# Mutating a minibinder against a FixH family protein

The starting design is a 76-residue minibinder that rests a helix and a sheet against its target, a FixH family protein from Bacillaceae. All structures here are models, so every effect on binding is a prediction rather than a measurement.

Target sequence: MKKWIAVGAIGLVAVMSGCGQPKAEKEPDVKVVEVQILADEKGKINETMPIEAKVTYGDEVVEDAEVTFELINGNEKERIQAVGQGEGIYHIEKAFKKEGTYEIIAHTNAKGMHTMPRTEIQIGENTAEDVSKPAEQESSAHEQHS

Starting binder: ENKLAEYIDYYLLYIERKYNIDFAFARMPIKIGDNTYYTWIIRDKKTNIFIFIYIMVDPGGKYYLIKIIIIYRKKQ

Predicted complex (target, then binder):
């Protein structure tokens, strides 16, 4: 636990990765392709809704990505290839036929990398009381009515 | 192989959800001879800590964990 031991441990990490100097040395410049899924958190069955991904690499948008959305509800999975719209945006439109919680995964190939961020949306049937959904929004923070 | 790579991708998504951790992660395959090397680059968006996982897959589909590197805190 003396200073020599602490220096040795820090030095080991630095040797392995070329990092480890806390302030003096930047690790290799590694940018990671990042993808943000853009979709409303809630939708209605049988209503077409947009699902998009914005693909970036550092400060740049990526316009030559390949994006495929995977939509998962329980054991049911669907993959839909997105269409590039410029400015790093990749777009699909989907009308869900079943209520439930869907996972959306944006499988993205860009810059020689593969990434697949995930989000969730809720698809529910619109009832006679869906005007502004005041009651469902207050009580459904952790509950599904679908 | 690609099955392992997919499993690790989904496992990272599971970890992100389970522990409420905000990752940016990607993998990059590199072929060297008949072998494929997968490098996962995982960034904790809050701390900007990077984790690199290197796995090699031979032509028979056998995989080998080569190394894991953790890079703490970058110079601003």
């Amino acid at each position: 636990m003396k200073k020599w031991i602490a220096v040795g441990a820090i030095g080991l990490v630095a040797v392995m990765s070329g990092c480890g100097q806390p302030k003096a040395e930047k690790e290799p410049d590694v940018k990671v392709v990042e993808v943000q899924i853009l979709a409303d958190e809630k939708g209605k069955i049988n209503e077409t809704m947009p699902i998009e991904a914005k693909v970036t690499y550092g400060d740049e948008v990526v316009e030559d990505a390949e994006v495929t959305f995977e939509l998962i509800n329980g054991n049911e999975k669907e993959r839909i290839q997105a269409v590039g719209q410029g400015e790093g945006i990749y777009h699909i439109e989907k009308a869900f036929k079943k209520e439930g919680t869907y996972e959306i995964i944006a499988h993205t190939n860009a810059k020689g990398m593969h990434t697949m961020p995930r989000t969730e949306i809720q698809i529910g049937e619109n009832t006679a009381e869906d005007v502004s959904k005041p009651a469902e929004q207050e009580s459904s923070a952790h509950e599904q009515h679908s | 192989e690609n099955k392992l790579a997919e499993y690790i991708d989904y496992y990272l998504l599971y970890i992100e959800r389970k522990y409420n951790i905000d990752f940016a992660f990607a993998r990059m395959p590199i072929k060297i001879g008949d072998n494929t090397y997968y490098t996962w680059i995982i960034r904790d968006k809050k701390t900007n800590i990077f984790i690199f996982i290197y796995i090699m897959v031979d032509p028979g589909g056998k995989y080998y964990l080569i190394k894991i590197i953790i890079i703490y805190r970058k110079k601003q």

From the binder's helix, Asp9, Tyr10 and Leu13 gather around the target's Met116, while Arg17 pairs with the target's Glu103. The first strand runs along target residues 113 to 116, and the other strands reach the target's Glu27, Val30, Val32 and Glu34. Each round mutates the current lead, the best design so far, and is judged against it.

## Round 1: aspartate at 6, glycine at 28

What happens with aspartate in place of helix residue Glu6 and glycine in place of first-strand Met28? The result is a large predicted loss, with no reliable pose. Glu6 has no lasting contact, but Met28 lies against the target's Met113. Glycine removes that hydrophobic side chain and may loosen the strand, though the two mutations cannot be judged separately.

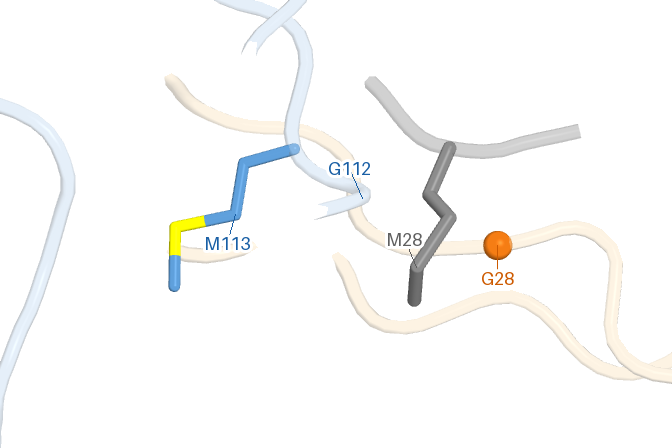
Glycine in place of Met28 near the target's Gly112 and Met113, with the old side chain gray, the new residue orange and the target blue. Only one of the repeated predictions is pictured each time, with dashes for its possible hydrogen bonds; the description keeps to bonds found in a majority of the models.

## Round 2: methionine at 25

How does methionine in place of Phe25, in the first strand, fare? Computed binding is essentially unchanged, and the lead stays. The backbone hydrogen bond to the target's Thr115 survives, while packing against its Met116 disappears. The binder shifts, and new contacts, including a salt bridge from Arg17 to the target's Glu120, may compensate.

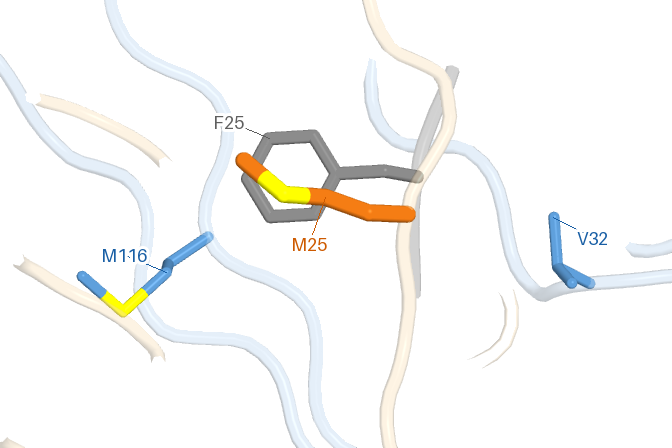
Methionine in place of Phe25, with the target's Val32 and Met116.

## Round 3: lysine at 10, aspartate at 74

What follows from lysine in place of helix residue Tyr10 and aspartate in place of loop residue Lys74? Computed binding goes down, and the pose becomes uncertain. Tyr10 hydrogen-bonds to the target's Glu70 and covers its Ile105 and Met116, whereas Lys74 has no regular partner. Losing the broad ring is the likelier cause, since a flexible, charged lysine imitates it poorly.

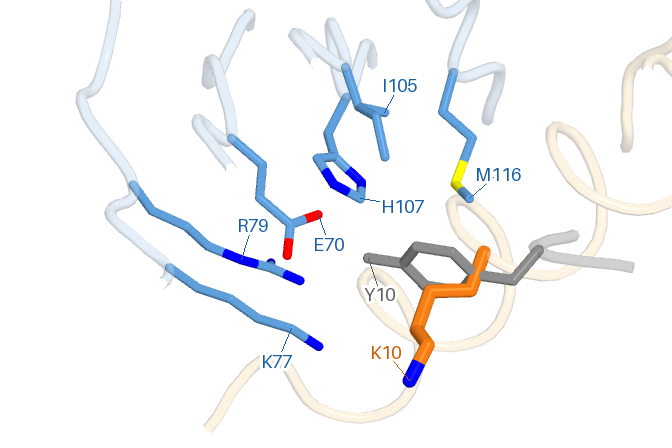
Lysine in place of Tyr10, overlaid on the earlier pose near the target's Glu70, Ile105 and Met116.

## Round 4: lysine at 26, methionine at 43, glycine at 72

Three strands change with lysine in place of Ala26, methionine in place of Arg43 and glycine in place of Tyr72; what results? The variant is far inferior by the score and has no dependable pose. Lysine may crowd the spot where Ala26 meets the target's Met113, and methionine cannot keep Arg43's salt bridge to the target's Glu34. Tyr72 makes no consistent contact, but glycine could weaken the sheet. Any of these may contribute.

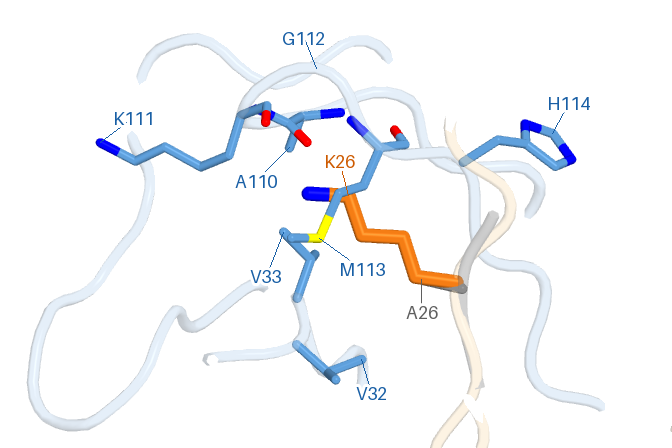
Lysine in place of Ala26, overlaid on the earlier pose near the target's Val32, Val33 and Met113.

## Round 5: lysine at 71, glutamine at 73

What do lysine in place of Ile71 and glutamine in place of Arg73 do in the fourth strand? They bring a predicted gain and become part of the current lead. Position 71 trades packing on the target's Glu27 for a light touch on its Val30. Position 73, which only grazed that glutamate, now hydrogen-bonds to the backbone of the target's Pro28. Polar side chains plausibly suit this acidic loop, although the mutations share the credit.

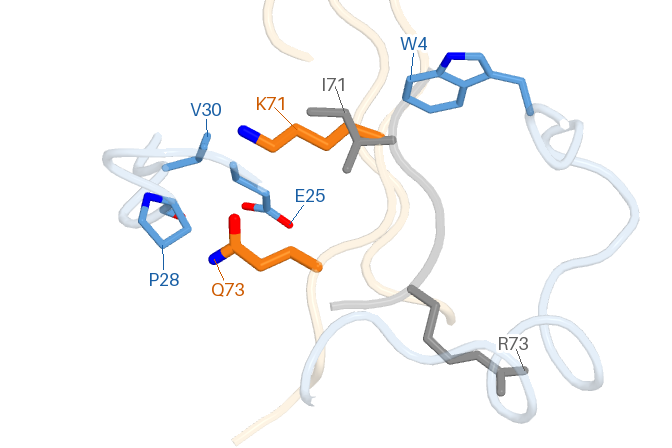
Lysine in place of Ile71 and glutamine in place of Arg73 near the target's Pro28 and Val30, with the old binder overlaid on the new pose.

## Round 6: alanine at 10

What is the effect of alanine in place of Tyr10 in the helix? Computed binding goes down sharply, leaving no trustworthy pose. In the current lead, this tyrosine hydrogen-bonds to the target's Glu70 and Arg79 and rests on its His107 and Met116. Alanine has neither hydroxyl nor ring. As a lone mutation, it shows the tyrosine's importance in the models more clearly than round 3.

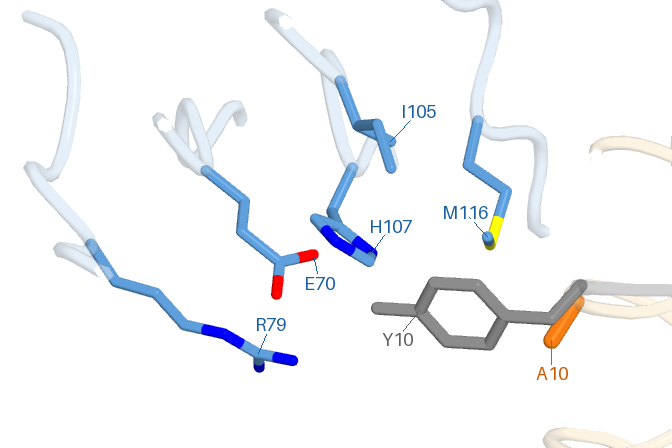
Alanine in place of Tyr10, overlaid on the earlier pose near the target's Glu70, Arg79, His107 and Met116.

## Round 7: tyrosine at 44

Does tyrosine in place of Asp44, in the second strand, make a difference? It gives a predicted loss and is dropped. The pose moves, but neither residue holds a contact with the target, so the contacts do not explain the result.

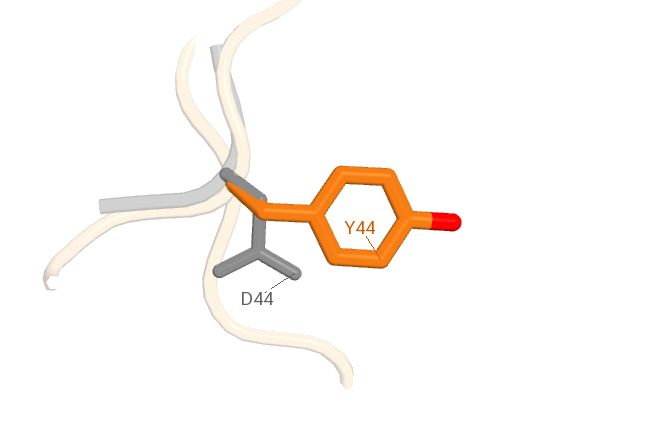
Tyrosine in place of Asp44, with no target residue close enough to draw.

## Round 8: serine at 24

How does serine in place of first-strand Ala24 compare? It is superior by the score and joins the lead. Alanine only rests against the target's Glu34, whereas serine hydrogen-bonds to it as the pose adjusts. The hydroxyl probably helps by giving the carboxylate a partner while adding little bulk.

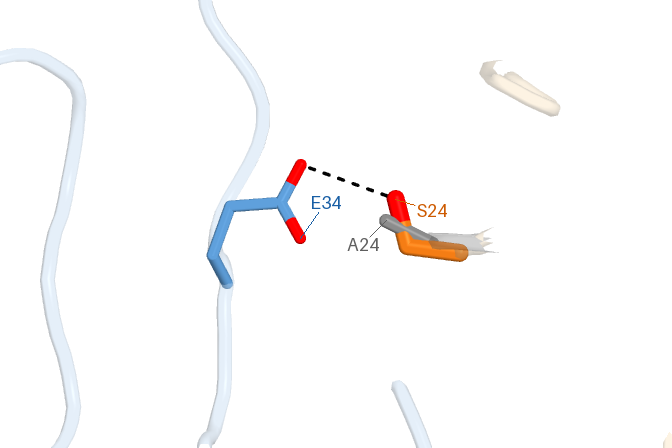
Serine in place of Ala24 beside the target's Glu34.

## Round 9: phenylalanine at 51 and 64, tyrosine at 52

What comes of phenylalanine in place of Ile51, tyrosine in place of Phe52 and phenylalanine in place of Tyr64, all in the sheet? The variant is level by the score and is not kept. Position 51 loses the target's Trp4, while 52 picks up its Val30 and 64 its Ile5 and Ile10. These hydrophobic exchanges may cancel, or may each matter little.

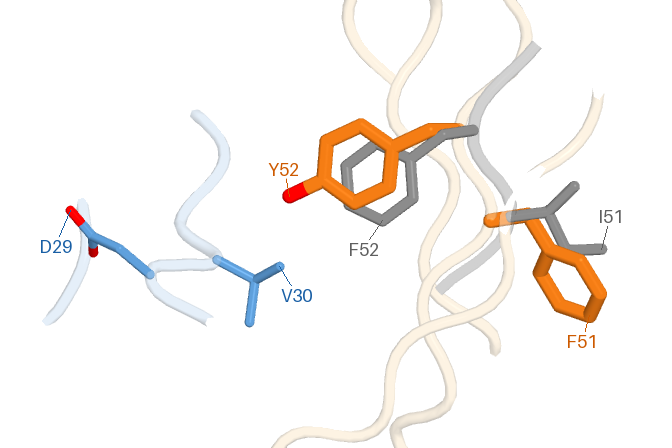
Tyrosine in place of Phe52 and phenylalanine in place of Ile51, with the target's Asp29 and Val30.

## Round 10: aspartate at 20, phenylalanine at 27

Where do aspartate in place of loop residue Asn20 and phenylalanine in place of first-strand Arg27 leave the design? It suffers a large predicted loss, with no convincing pose. Asn20 only brushes the target's Lys3, but Arg27 lies against the target's His114 and pairs with it backbone to backbone. Phenylalanine could form that bond too, so its rigid ring or missing charge may be the trouble. The aspartate cannot be cleared either.

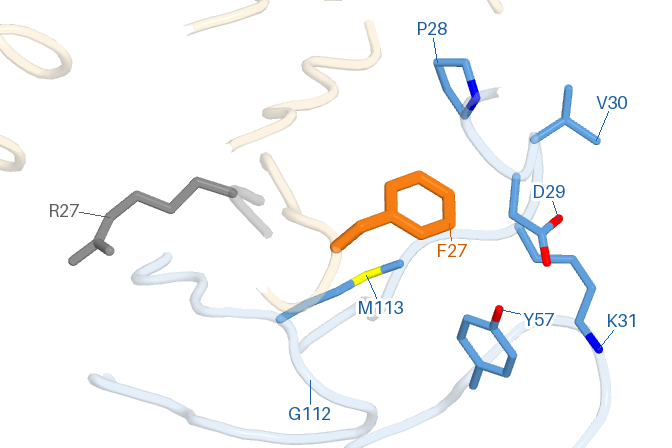
Phenylalanine in place of Arg27, overlaid on the earlier pose near the target's Asp29, Val30 and Met113.

## Round 11: leucine at 44

What about leucine in place of Asp44 in the second strand? Computed binding holds steady, and the lead is unchanged. In this lead, Asp44 hydrogen-bonds to the target's Trp4, while leucine has no partner. That bond seems dispensable, and the earlier loss with tyrosine is hard to blame simply on removing aspartate.

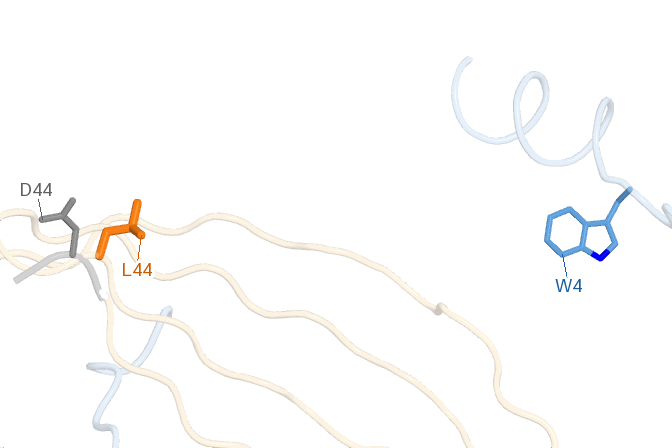
Leucine in place of Asp44, with the target's Trp4.

## Round 12: asparagine at 37

Does asparagine in place of second-strand Tyr37 matter? There is no clear predicted change, so tyrosine stays. Neither side chain keeps hold of the target, consistent with a position outside the interface.

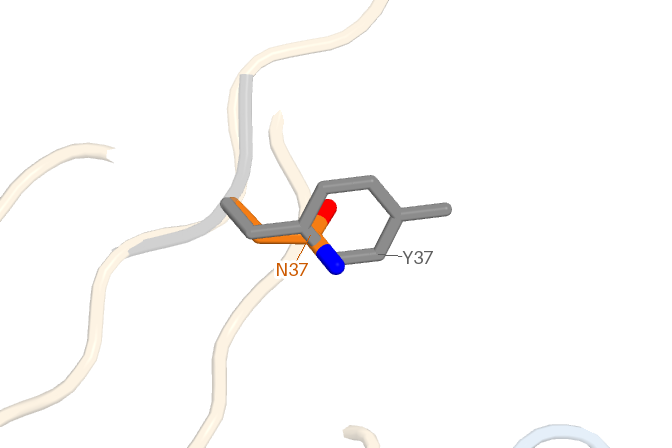
Asparagine in place of Tyr37, with no target residue near enough to show.

## Round 13: tryptophan at 51

How does the third strand respond to tryptophan in place of Ile51? The variant ties by the score and is set aside. Like phenylalanine before it, tryptophan gives up isoleucine's contact with the target's Trp4, which again appears to contribute little.

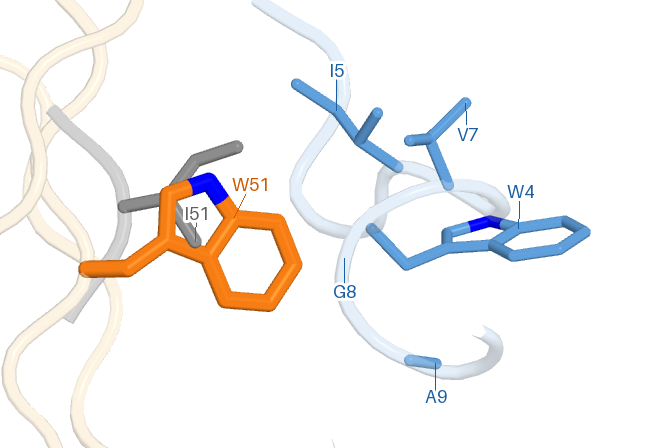
Tryptophan in place of Ile51, with the target's Trp4, Ile5 and Val7.

## Round 14: leucine at 21

What does leucine in place of loop residue Ile21 bring? Computed binding goes up, making this the current lead. Position 21 moves from the target's Lys3 and Trp4 to its Val13 and Met16. The binder's Tyr7 and Tyr11 also meet the target's Ile5, and Tyr11 its Ala9. Leucine's different branching may allow a better hydrophobic fit, though contacts with this N-terminal stretch vary between models.

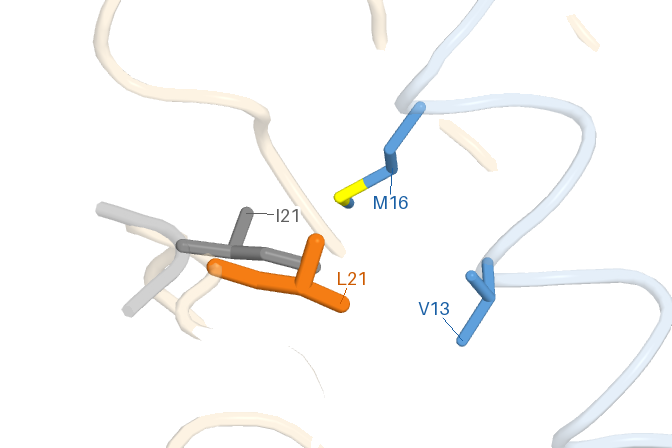
Leucine in place of Ile21, with the target's Val13 and Met16.

## Round 15: tyrosine at 13, glutamine at 15

How does the helix take tyrosine in place of Leu13 and glutamine in place of Ile15? The pair is far inferior by the score. Tyrosine keeps leucine's contacts with the target's Ile105, Met116 and Arg118 and adds a hydrogen bond to its Glu103. Glutamine, however, loses isoleucine's packing on the target's Ala9 and Leu12, and the new contacts of Tyr7 and Tyr11 vanish. Lost hydrophobic contact or tyrosine's bulk may outweigh the added bond.

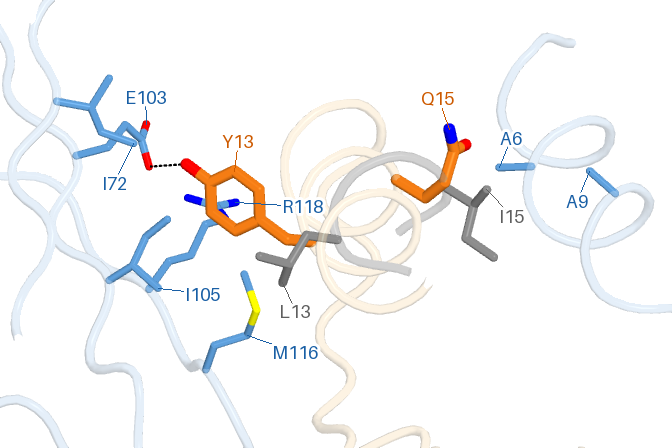
Tyrosine in place of Leu13 and glutamine in place of Ile15, with the target's Ala9, Glu103, Ile105, Met116 and Arg118.

## Round 16: aspartate at 2, leucine at 37, lysine at 69

What results from aspartate in place of loop residue Asn2, leucine in place of Tyr37 and lysine in place of fourth-strand Ile69? The trio yields a predicted gain and is carried forward. Positions 2 and 37 stay clear of the target, while Lys69 forms a salt bridge with the target's Glu27 where isoleucine had no contact. That charge pairing is the most plausible cause, though it is not tested alone. Some helix contacts with the target's Ile5 and Ala9 disappear.

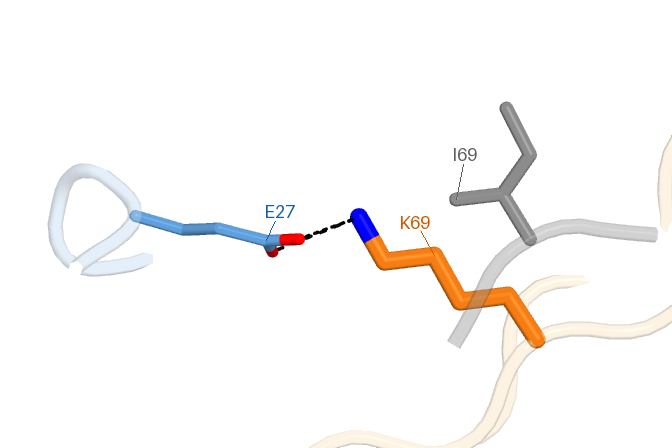
Lysine in place of Ile69 beside the target's Glu27.

## Round 17: glutamate at 3, lysine at 17

What do glutamate in place of Lys3 and lysine in place of Arg17 do in the helix? Computed binding stays about the same, and neither is adopted. Position 3 remains without a partner. Lys17 keeps arginine's salt bridges to the target's Glu103 and Glu120 and still lies against the like-charged Arg118, suggesting that either positive side chain serves.

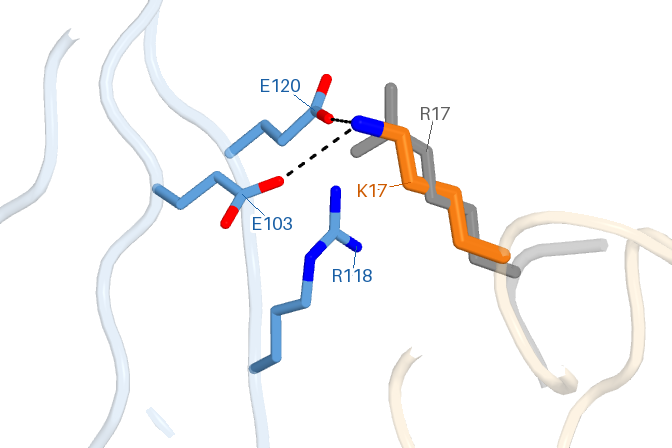
Lysine in place of Arg17 among the target's Glu103, Arg118 and Glu120.

## Round 18: serine at 26

How does serine in place of first-strand Ala26 turn out? It is inferior by the score, so alanine stays. Serine keeps the contact with the target's Met113 and adds a hydrogen bond to the backbone of its Val33, while the helix regains the target's Ile5 and Ala9. These contacts do not explain the loss, though burying a hydroxyl beside methionine may cost more than the bond returns.

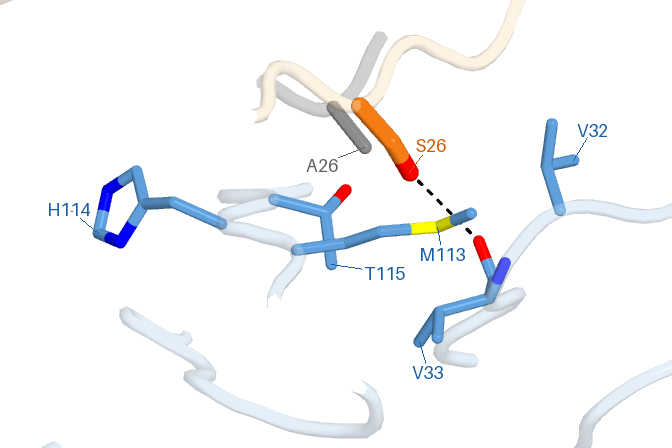
Serine in place of Ala26, with the target's Val32, Val33 and Met113.

## The final design and what the target wants

The best design overall comes from round 16 and carries Asp2, Leu21, Ser24, Leu37, Lys69, Lys71 and Gln73. It shows a large predicted gain over the start, and its interface is modeled with confidence.

Final binder: EDKLAEYIDYYLLYIERKYNLDFSFARMPIKIGDNTLYTWIIRDKKTNIFIFIYIMVDPGGKYYLIKIKIKYQKKQ

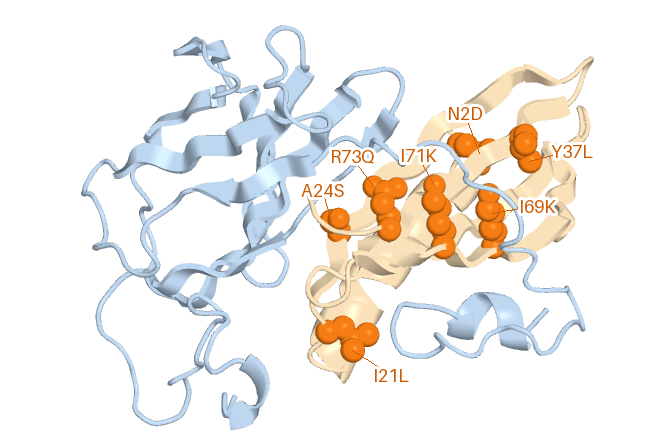
The final complex, with the target pale blue, the binder pale orange and side chains that differ from the start as orange spheres.

The predictions favor a helix that packs around the target's Met116, with tyrosine at binder position 10 also bonding to the target's Glu70. Leucine is the safer choice at 13, and arginine or lysine at 17 suits the target's Glu103 and Glu120. The first strand should keep its backbone bonds to the target's His114 and Thr115, with Arg27 retained and with Ala26 and Met28 against the target's Met113.

Around this core, the models favor Ser24 and Arg43 facing the target's Glu34, Lys69 and Lys71 pairing with its Glu27, and Gln73 bonding to the backbone of that loop. The binder's Ile41, Phe50 and Phe52 supply hydrophobic cover for the target's Val30 and Val32. Leucine is preferred at 21, although the target's N-terminal stretch is an inconsistent partner.

The clearest things to avoid are stripping the side chain from Tyr10, making position 26 polar and putting tyrosine at 44. An extra hydrogen bond alone is no reason to expect a better design, since it accompanies a predicted gain at 24 and a predicted loss at 26.